The target is the RWD domain of rat (Rattus norvegicus) RWD domain-containing protein 3. The binding site spans two helices, one near each end of the domain, together with neighbouring loops and strands.

Target sequence: QELSALAAIFCGPHEWEMLSCSETDGAVFRIHTTAEGLAGEDVPLELAFHLPAGYPSCLPGISVNSERLTRAQCVTVKEKLLGEARRLLSEPMVHELVLWTQQNLRHI

The starting binder is a 116-residue nanobody: QLQLVESGGGLVQAGGSLRLSCTASGSARVMGWFRQGPGKEREFVAVINVENGVPYYVDSVKGRFTISRDNAKNTLYLQMNSLKSEDTAVYYCAAKGEETTRFAYWGKGTRVTVSS

Co-folded model of the target and the binder:
């Protein structure tokens, strides 16, 4: 299952945080990670996901937070991630969304 | 610093199999394979948690590719079966080290060519 794989992949201290999981309401969790910045530096990110019961046939809920980004930048990253999620519909997508963010933040 | 060296690439006919290897010089928490096909961006293929062996695959390779590890040899494998022409790419071994949260360490790649 995608959730157990994600927990195994994001296995460093404090990387994975399950918030809730049920058959009717889906899953809510956070992934605490870093992305590559313009100068190659580590930019801390918190990506929160809501996978509703119809996921992956419907879009996940996505929240982006970082002490290194403005509110406007976080909104921009969220919008780009939702665009990627639309392209990835019908398949489990969270790992690819996290990888995309890590690799592409410096371009946003 | 973690060094990764891939081997095992080559030319194979569609439907065939290859096994890639990647030897690591040090400790990693997560290891994986990425690939870059002609004119394409590098894409995720498979990853594995080093401690517990839990794998994860991109959907296009599920059932055909198997990622595994020999912990004693510090070596990562990718068994590729039922190869298709779209699997043609340079395959990269990548790793998350003990202190990194993204894939910070990369090998130089090994070329796989699948002929029709």
């Amino acid at each position: 299952q995608e959730l157990s794989a994600l927990a195994a992949i994001f296995c460093g201290p404090h990387e994975w945080e399950m918030l809730s999981c049920s058959e009717t309401d889906g899953a809510v969790f956070r992934i605490h990670t870093t992305a590559e910045g313009l100068a190659g530096e580590d930019v801390p990110l918190e990506l929160a996901f809501h996978l509703p019961a119809g996921y992956p046939s419907c879009l996940p809920g996505i929240s982006v937070n970082s002490e290194r980004l403005t509110r406007a930048q976080c909104v921009t990253v969220k919008e780009k991630l939702l665009g990627e999620a639309r392209r990835l519909l019908s398949e489990p997508m969270v790992h690819e969304l996290v990888l995309w963010t890590q690799q592409n933040l410096r371009h946003i | 610093q973690l060094q990764l060296v891939e081997s095992g690439g080559g030319l194979v006919q569609a439907g065939g199999s290859l096994r890639l290897s990647c030897t690591a010089s040090g400790s990693a928490r997560v290891m994986g394979w990425f690939r870059q096909g002609p004119g394409k961006e590098r894409e995720f293929v498979a990853v594995i948690n080093v401690e517990n062996g839990v794998p994860y695959y991109v959907d296009s390779v599920k059932g055909r590719f198997t990622i595994s590890r020999d912990n004693a040899k510090n070596t990562l494998y990718l068994q590729m079966n039922s190869l298709k022409s779209e699997d043609t790419a340079v395959y990269y071994c990548a790793a998350k080290g003990e202190e990194t949260t993204r894939f910070a360490y990369w090998g130089k790649g090994t070329r796989v060519t699948v002929s029709s």

None of these nanobodies has been made or assayed, so every structure and binding effect is a prediction. Residues are numbered sequentially along each chain, without an antibody numbering scheme.

In the starting model, binder V30, V47 and Y56 gather around target I9, while binder F34, F44 and F103 cover target L99. Binder N49 and K96 form hydrogen bonds to the backbone of target A8 and I9, respectively, and binder T101 and R102 lie along the target strand from T33 to E36. Each candidate is built from the best design so far and compared with it.

We begin with N52D, and its predicted consequence for complex formation is a large loss. Binder N52 only grazes target A8, yet with aspartate there the nanobody cannot be placed reliably on the target. A new negative charge beside the helix may be costly, but so faint a contact does not explain the size of the effect. We keep the starting design.

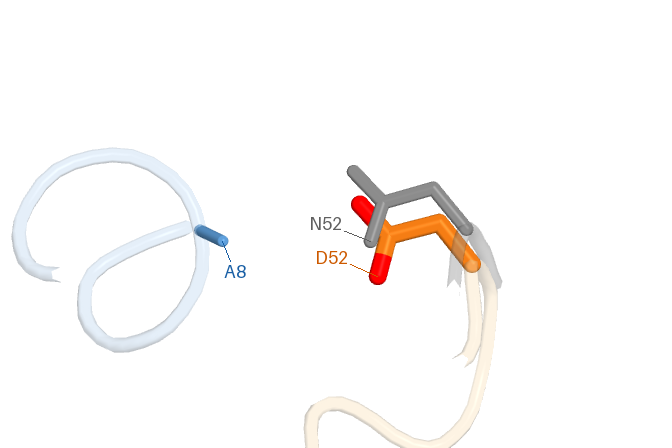
N52D beside target A8, with the old side chain in gray, the new one in orange and the target in blue. Here and below, any dashes link polar atoms that lie close in one sampled model; the text counts only contacts that most of the models share.

The N49F variant is predicted to bind the target far worse. Binder N49 rests against target A8 and hydrogen-bonds to its backbone, whereas the mutant has no dependable binding pose. Phenylalanine cannot make that bond and needs more room, either of which could unsettle the fit. N49 stays.

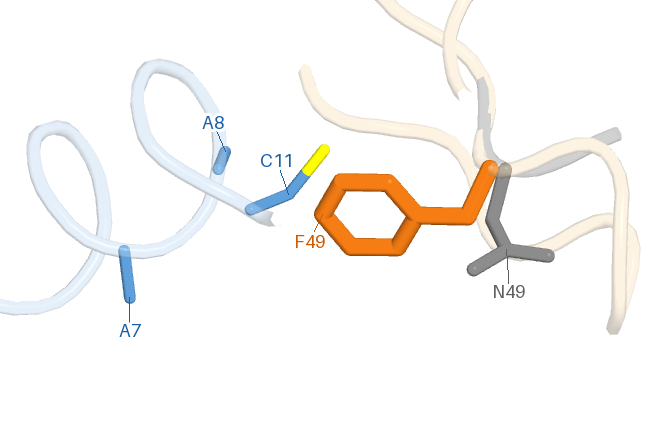
N49F with target A7, A8 and C11, the old binder superimposed on the new pose.

The N52D/E99G variant shows much poorer predicted binding. Binder N52 lies at the fringe of target A8 and binder E99 has no lasting contact, but changing both leaves the complex poorly defined. N52D does this on its own, so we learn only that glycine at position 99 does not rescue it. Neither mutation is kept.

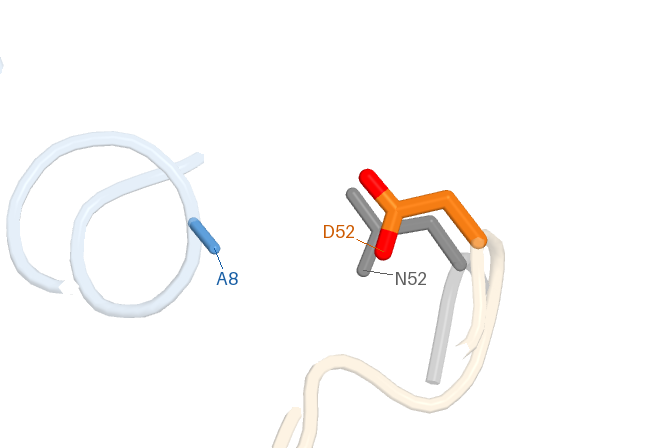
The N52D mutation of N52D/E99G, beside target A8.

When it comes to N49F/T101N, modelled binding gets far worse. Before the change, binder N49 bonds to the backbone of target A8, while binder T101 touches target E15 and hydrogen-bonds with target T33, T34 and Q102. Afterwards no trustworthy pose emerges. Since N49F alone is enough for that, this discarded pair tells us little about asparagine at position 101.

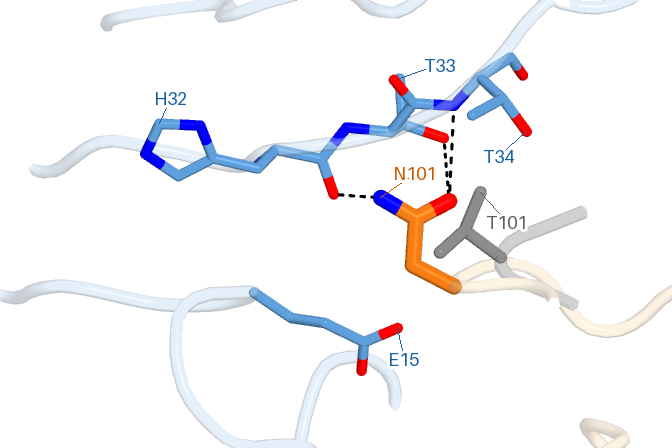
The T101N mutation of N49F/T101N, with target E15, H32, T33 and T34.

For T101Y, the predicted effect on complex formation is a gain. Tyrosine gives up threonine's hydrogen bonds to target T33 and T34, but still lies against target E15 and T33 and keeps the backbone bond to target Q102. It also reaches target P13, touching it and hydrogen-bonding to its backbone. A long aromatic side chain with a polar tip appears well suited to spanning the gap between strand and loop. T101Y is carried forward.

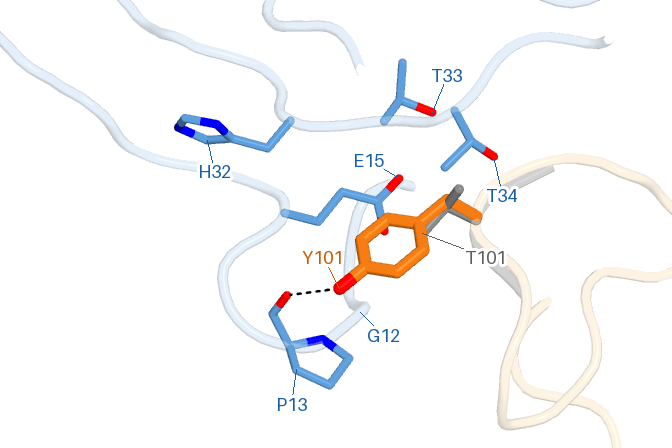
T101Y among target G12, P13, E15, H32, T33 and T34.

The Y101S variant is expected to bind far worse. Serine recovers threonine's hydrogen bonds to target T33 and T34, but loses the tyrosine's contacts with target P13, E15 and Q102. Binder R102 also slips off target Q102. Hydrogen bonds to the strand seem a poor trade for the surface that the ring covers, so Y101 remains.

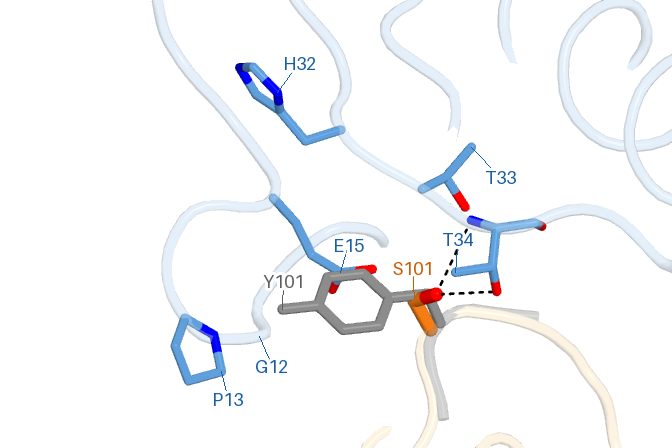
Y101S with target G12, P13, E15 and H32 to T34.

The K96I variant shows much poorer binding in the prediction. Binder K96 donates a hydrogen bond to the backbone of target I9, and with isoleucine the nanobody's placement becomes uncertain. The position probably needs the reach and charged amino group of lysine, both of which isoleucine lacks. We retain K96.

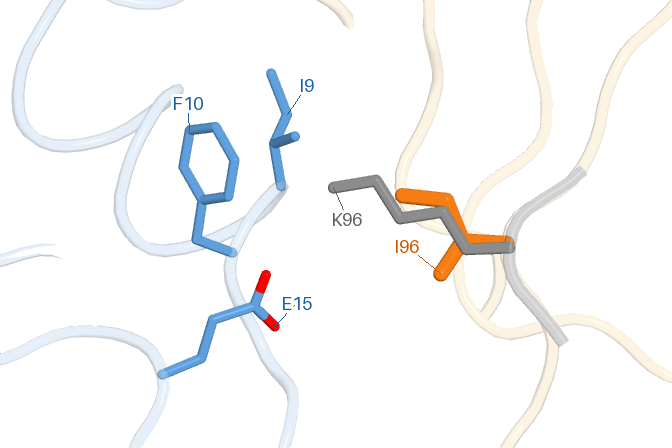
K96I near target I9, F10 and E15.

With I48S, predicted binding stays about where it was. Both side chains only brush target I9. Elsewhere, binder K96 gains a salt bridge to target E15 and binder Y101 meets target H32, while binder D59 loses touch with target E91. New contacts in a model do not necessarily add up to an improvement, and the best design so far keeps I48.

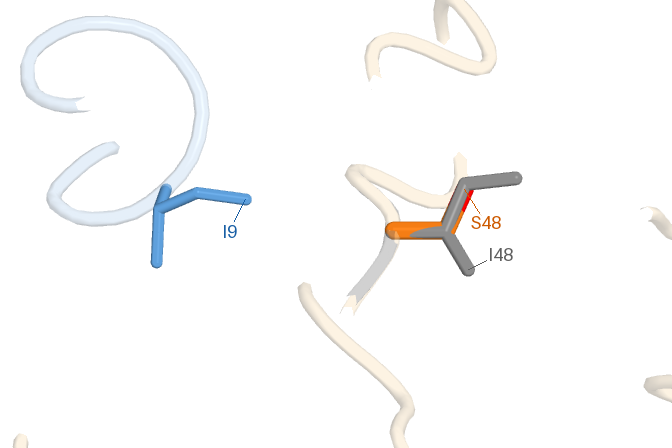
I48S beside target I9.

The computed consequence of R29Y/V30Y is a large loss of binding. In the best design so far, binder R29 sits against target G12 and binder V30 against target I9. The double mutant finds no convincing pose. Two rings may crowd this part of the interface, though we cannot tell which mutation is responsible. Both are dropped.

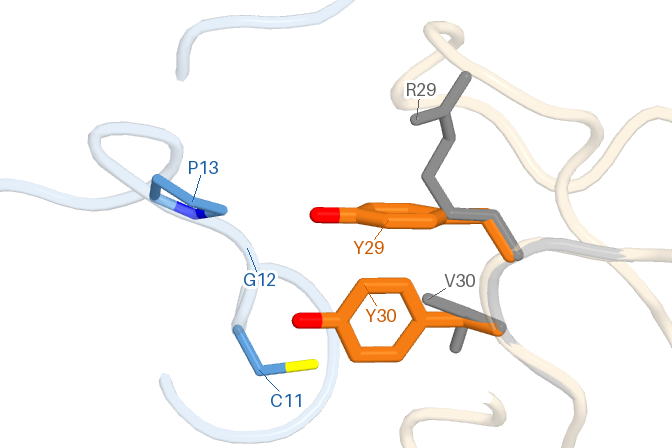
R29Y/V30Y with target C11, G12 and P13, the old binder superimposed on the new pose.

The V54I variant is predicted to bind the target about as well. Either residue leans on target A8, and the extra carbon finds no new partner. A hydrogen bond appears between binder R102 and the backbone of target G40, without evident benefit. V54 stays.

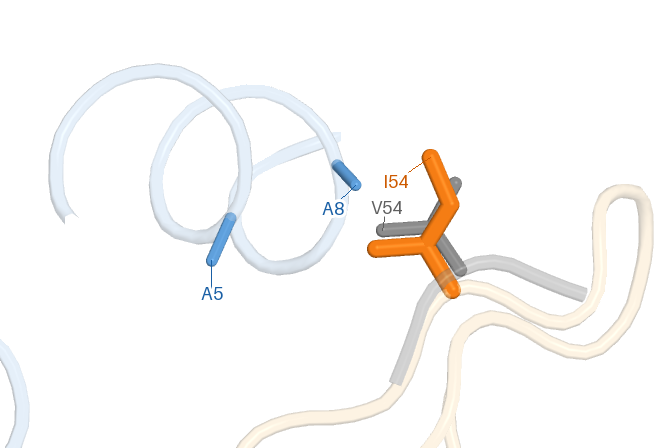
V54I next to target A5 and A8.

The V50I/F103Y variant shows better predicted binding. Binder position 50 has no persistent target contact before or after. At binder position 103, the ring stays on target L99 and the added hydroxyl hydrogen-bonds to target H95. Salt bridges also form from binder K96 to target E15 and from binder R102 to target E36. F103Y offers the more visible explanation, adding a polar bond while preserving packing, but neither mutation is tried alone. The two are carried forward together.

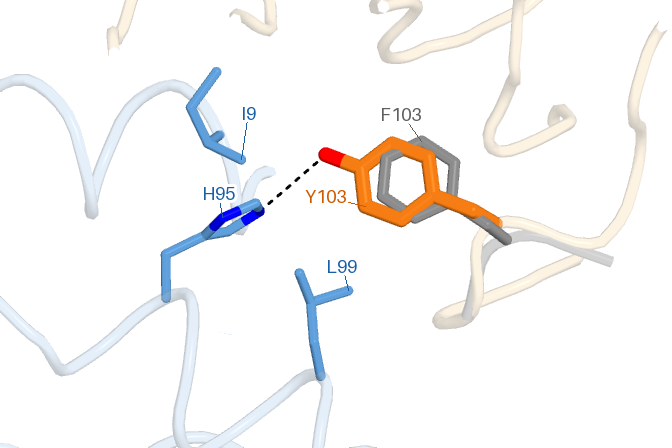
The F103Y mutation of V50I/F103Y, with target I9, H95 and L99.

Now, with E99Y, modelled binding gets slightly better. Neither residue makes a stable contact with the target, so any benefit is presumably indirect, perhaps through loop shape or the removal of a negative charge near an acidic surface. Binder R102 gains hydrogen bonds to target T34 and the backbone of target A35 while losing its salt bridge to target E36, and binder R29 leaves target G12. E99Y joins the best design so far.

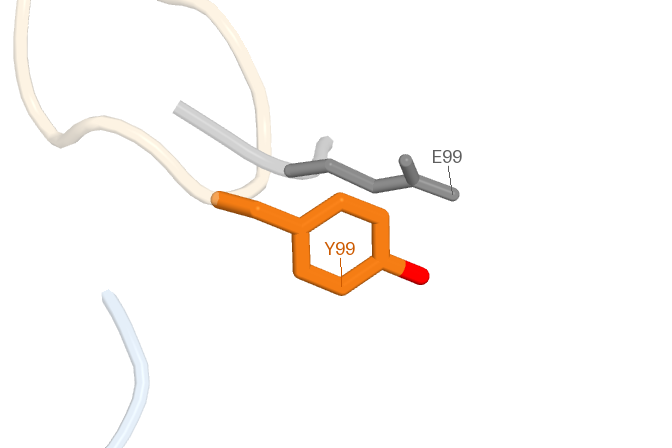
E99Y, with no target residue near enough to be drawn.

Y101T restores the starting residue, and the predicted result for complex formation is a loss. Threonine again hydrogen-bonds to target T34 and keeps its contacts with target E15 and Q102. It gives up the ring's packing against target G12, H32 and T33, along with the bond to target P13. Reverting a mutation checks whether it still matters after other changes, and this tyrosine keeps its place.

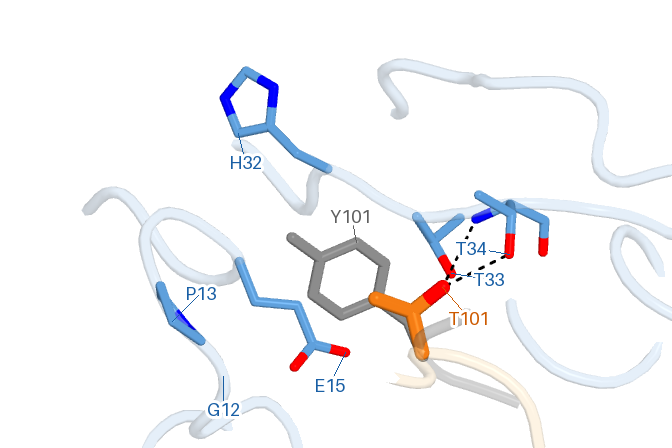
Y101T among target G12, P13, E15, H32, T33 and T34.

The Y101N variant is computed to bind the target worse. Of the tyrosine's contacts, asparagine retains only the packing against target E15 and the backbone bond to target Q102. Its amide can form hydrogen bonds but is apparently too short to reach target P13. We stay with Y101.

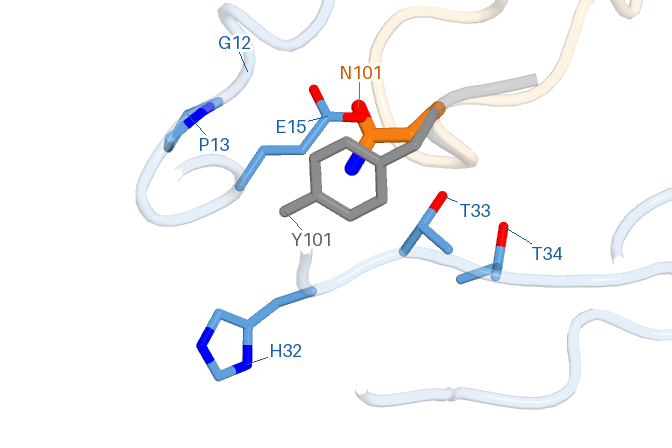
Y101N with target G12, P13, E15 and H32 to T34.

The I48A/Y101A variant shows far poorer modelled binding. Binder position 48 remains at the margin of target I9. Binder A101 keeps contact with target T33 and Q102 but loses target G12, P13, E15 and H32, and the salt bridge from binder K96 to target E15 disappears. The earlier tolerance of I48S makes the missing ring the likelier cause, although this pair cannot prove it. Neither mutation is adopted.

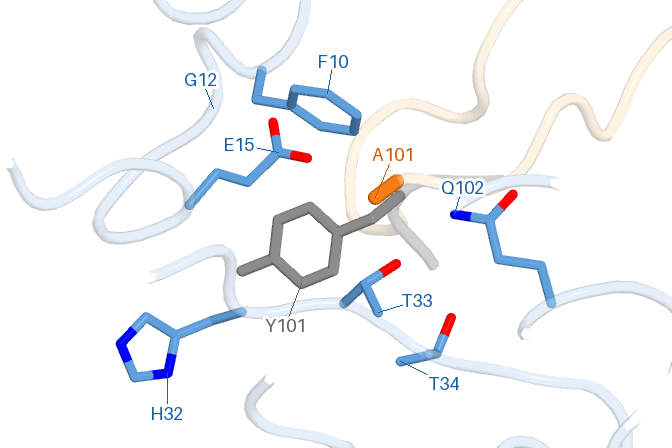
The Y101A mutation of I48A/Y101A, with target F10, G12, E15, H32, T33, T34 and Q102.

As for R102Q, predicted binding stays roughly level. Binder R102 runs along target T34 to E36 and forms a salt bridge with target D42. Glutamine replaces that bridge with a hydrogen bond, still bonds to target T34 and still touches target A35 and Q102. A long polar side chain seems sufficient here even without a charge. With no clear gain, R102 is retained.

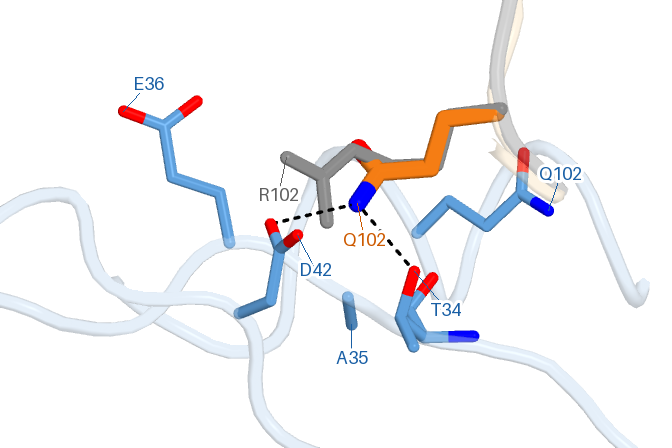
Binder R102Q with target T34, A35, E36, D42 and Q102.

The expected consequence of I48W for complex formation is a large loss. Isoleucine hardly reaches target I9, and tryptophan makes no consistent target contact. Elsewhere, binder K96 loses its bond to the backbone of target I9, binder Y101 leaves target H32, and binder R102 loses a bond to target T34. Despite a few new contacts, the bulky ring may be distorting the nanobody's binding surface. I48 stays.

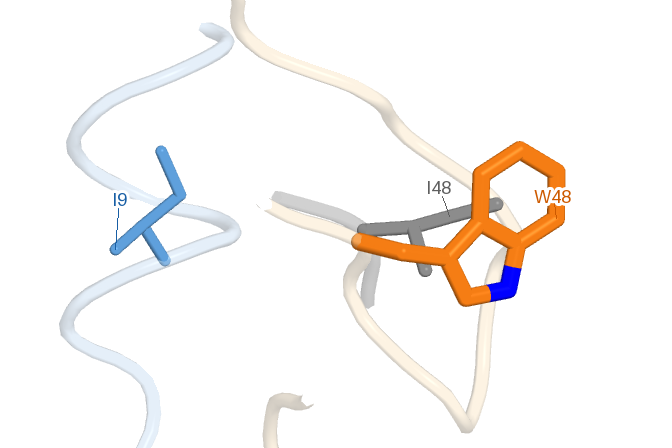
I48W beside target I9.

The V30W/Y101V variant is predicted to bind far worse. It replaces both the small valine that fits against target I9 and the tyrosine that links the target's loop and strand, and no credible pose results. Crowding at position 30 and lost reach at position 101 are both plausible, but their effects cannot be separated. The candidate is set aside.

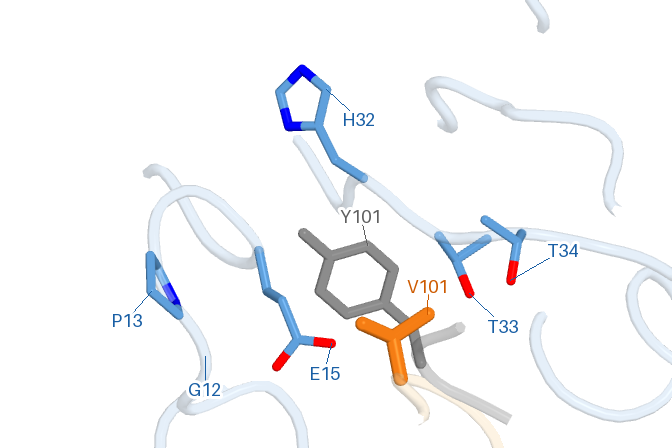
The Y101V mutation of V30W/Y101V, with target G12, P13, E15, H32, T33 and T34.

The best design overall is V50I/E99Y/T101Y/F103Y. It is predicted to bind far better than the starting nanobody, and its interface is modelled with confidence.

Final sequence: QLQLVESGGGLVQAGGSLRLSCTASGSARVMGWFRQGPGKEREFVAVINIENGVPYYVDSVKGRFTISRDNAKNTLYLQMNSLKSEDTAVYYCAAKGEYTYRYAYWGKGTRVTVSS

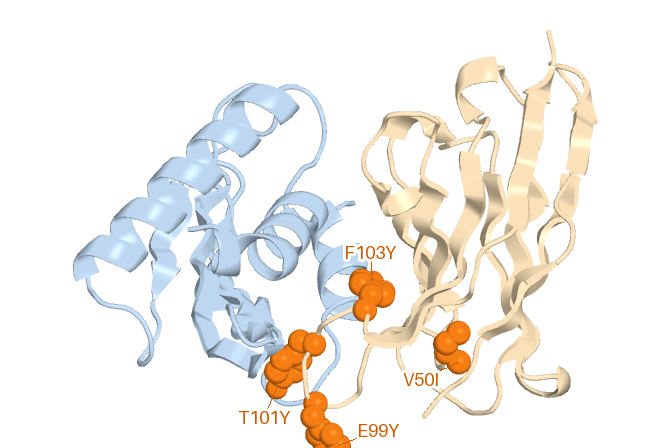
The whole final complex, with the target in pale blue, the binder in pale orange and the side chains changed by V50I/E99Y/T101Y/F103Y as orange spheres.

Against this target, the predictions favor a hydrophobic and aromatic face over the helices, with binder V30, V47 and Y56 around target I9 and binder F34, F44 and Y103 on target L99. Beside that face they favor hydrogen-bond donors that reach the target backbone, namely a compact asparagine at binder position 49 and a long lysine at 96.

The best-supported preference is for tyrosine at binder position 101, where it spans from the target strand to target P13 and every smaller residue tried alone is predicted to bind worse. Binder position 102 suits a long polar side chain, either arginine or glutamine, directed at target T34 and D42. Binder I50 and Y103 are favored as a pair, though the latter's bond to target H95 does not persist in the final model, and binder Y99 adds a slight, probably indirect benefit.

On the binder, the predictions argue against aspartate at 52, phenylalanine at 49, isoleucine at 96 and paired tyrosines at 29 and 30. They also disfavor tryptophan at 48, where serine is tolerated, which suggests that even a position with almost no target contact can have a size limit.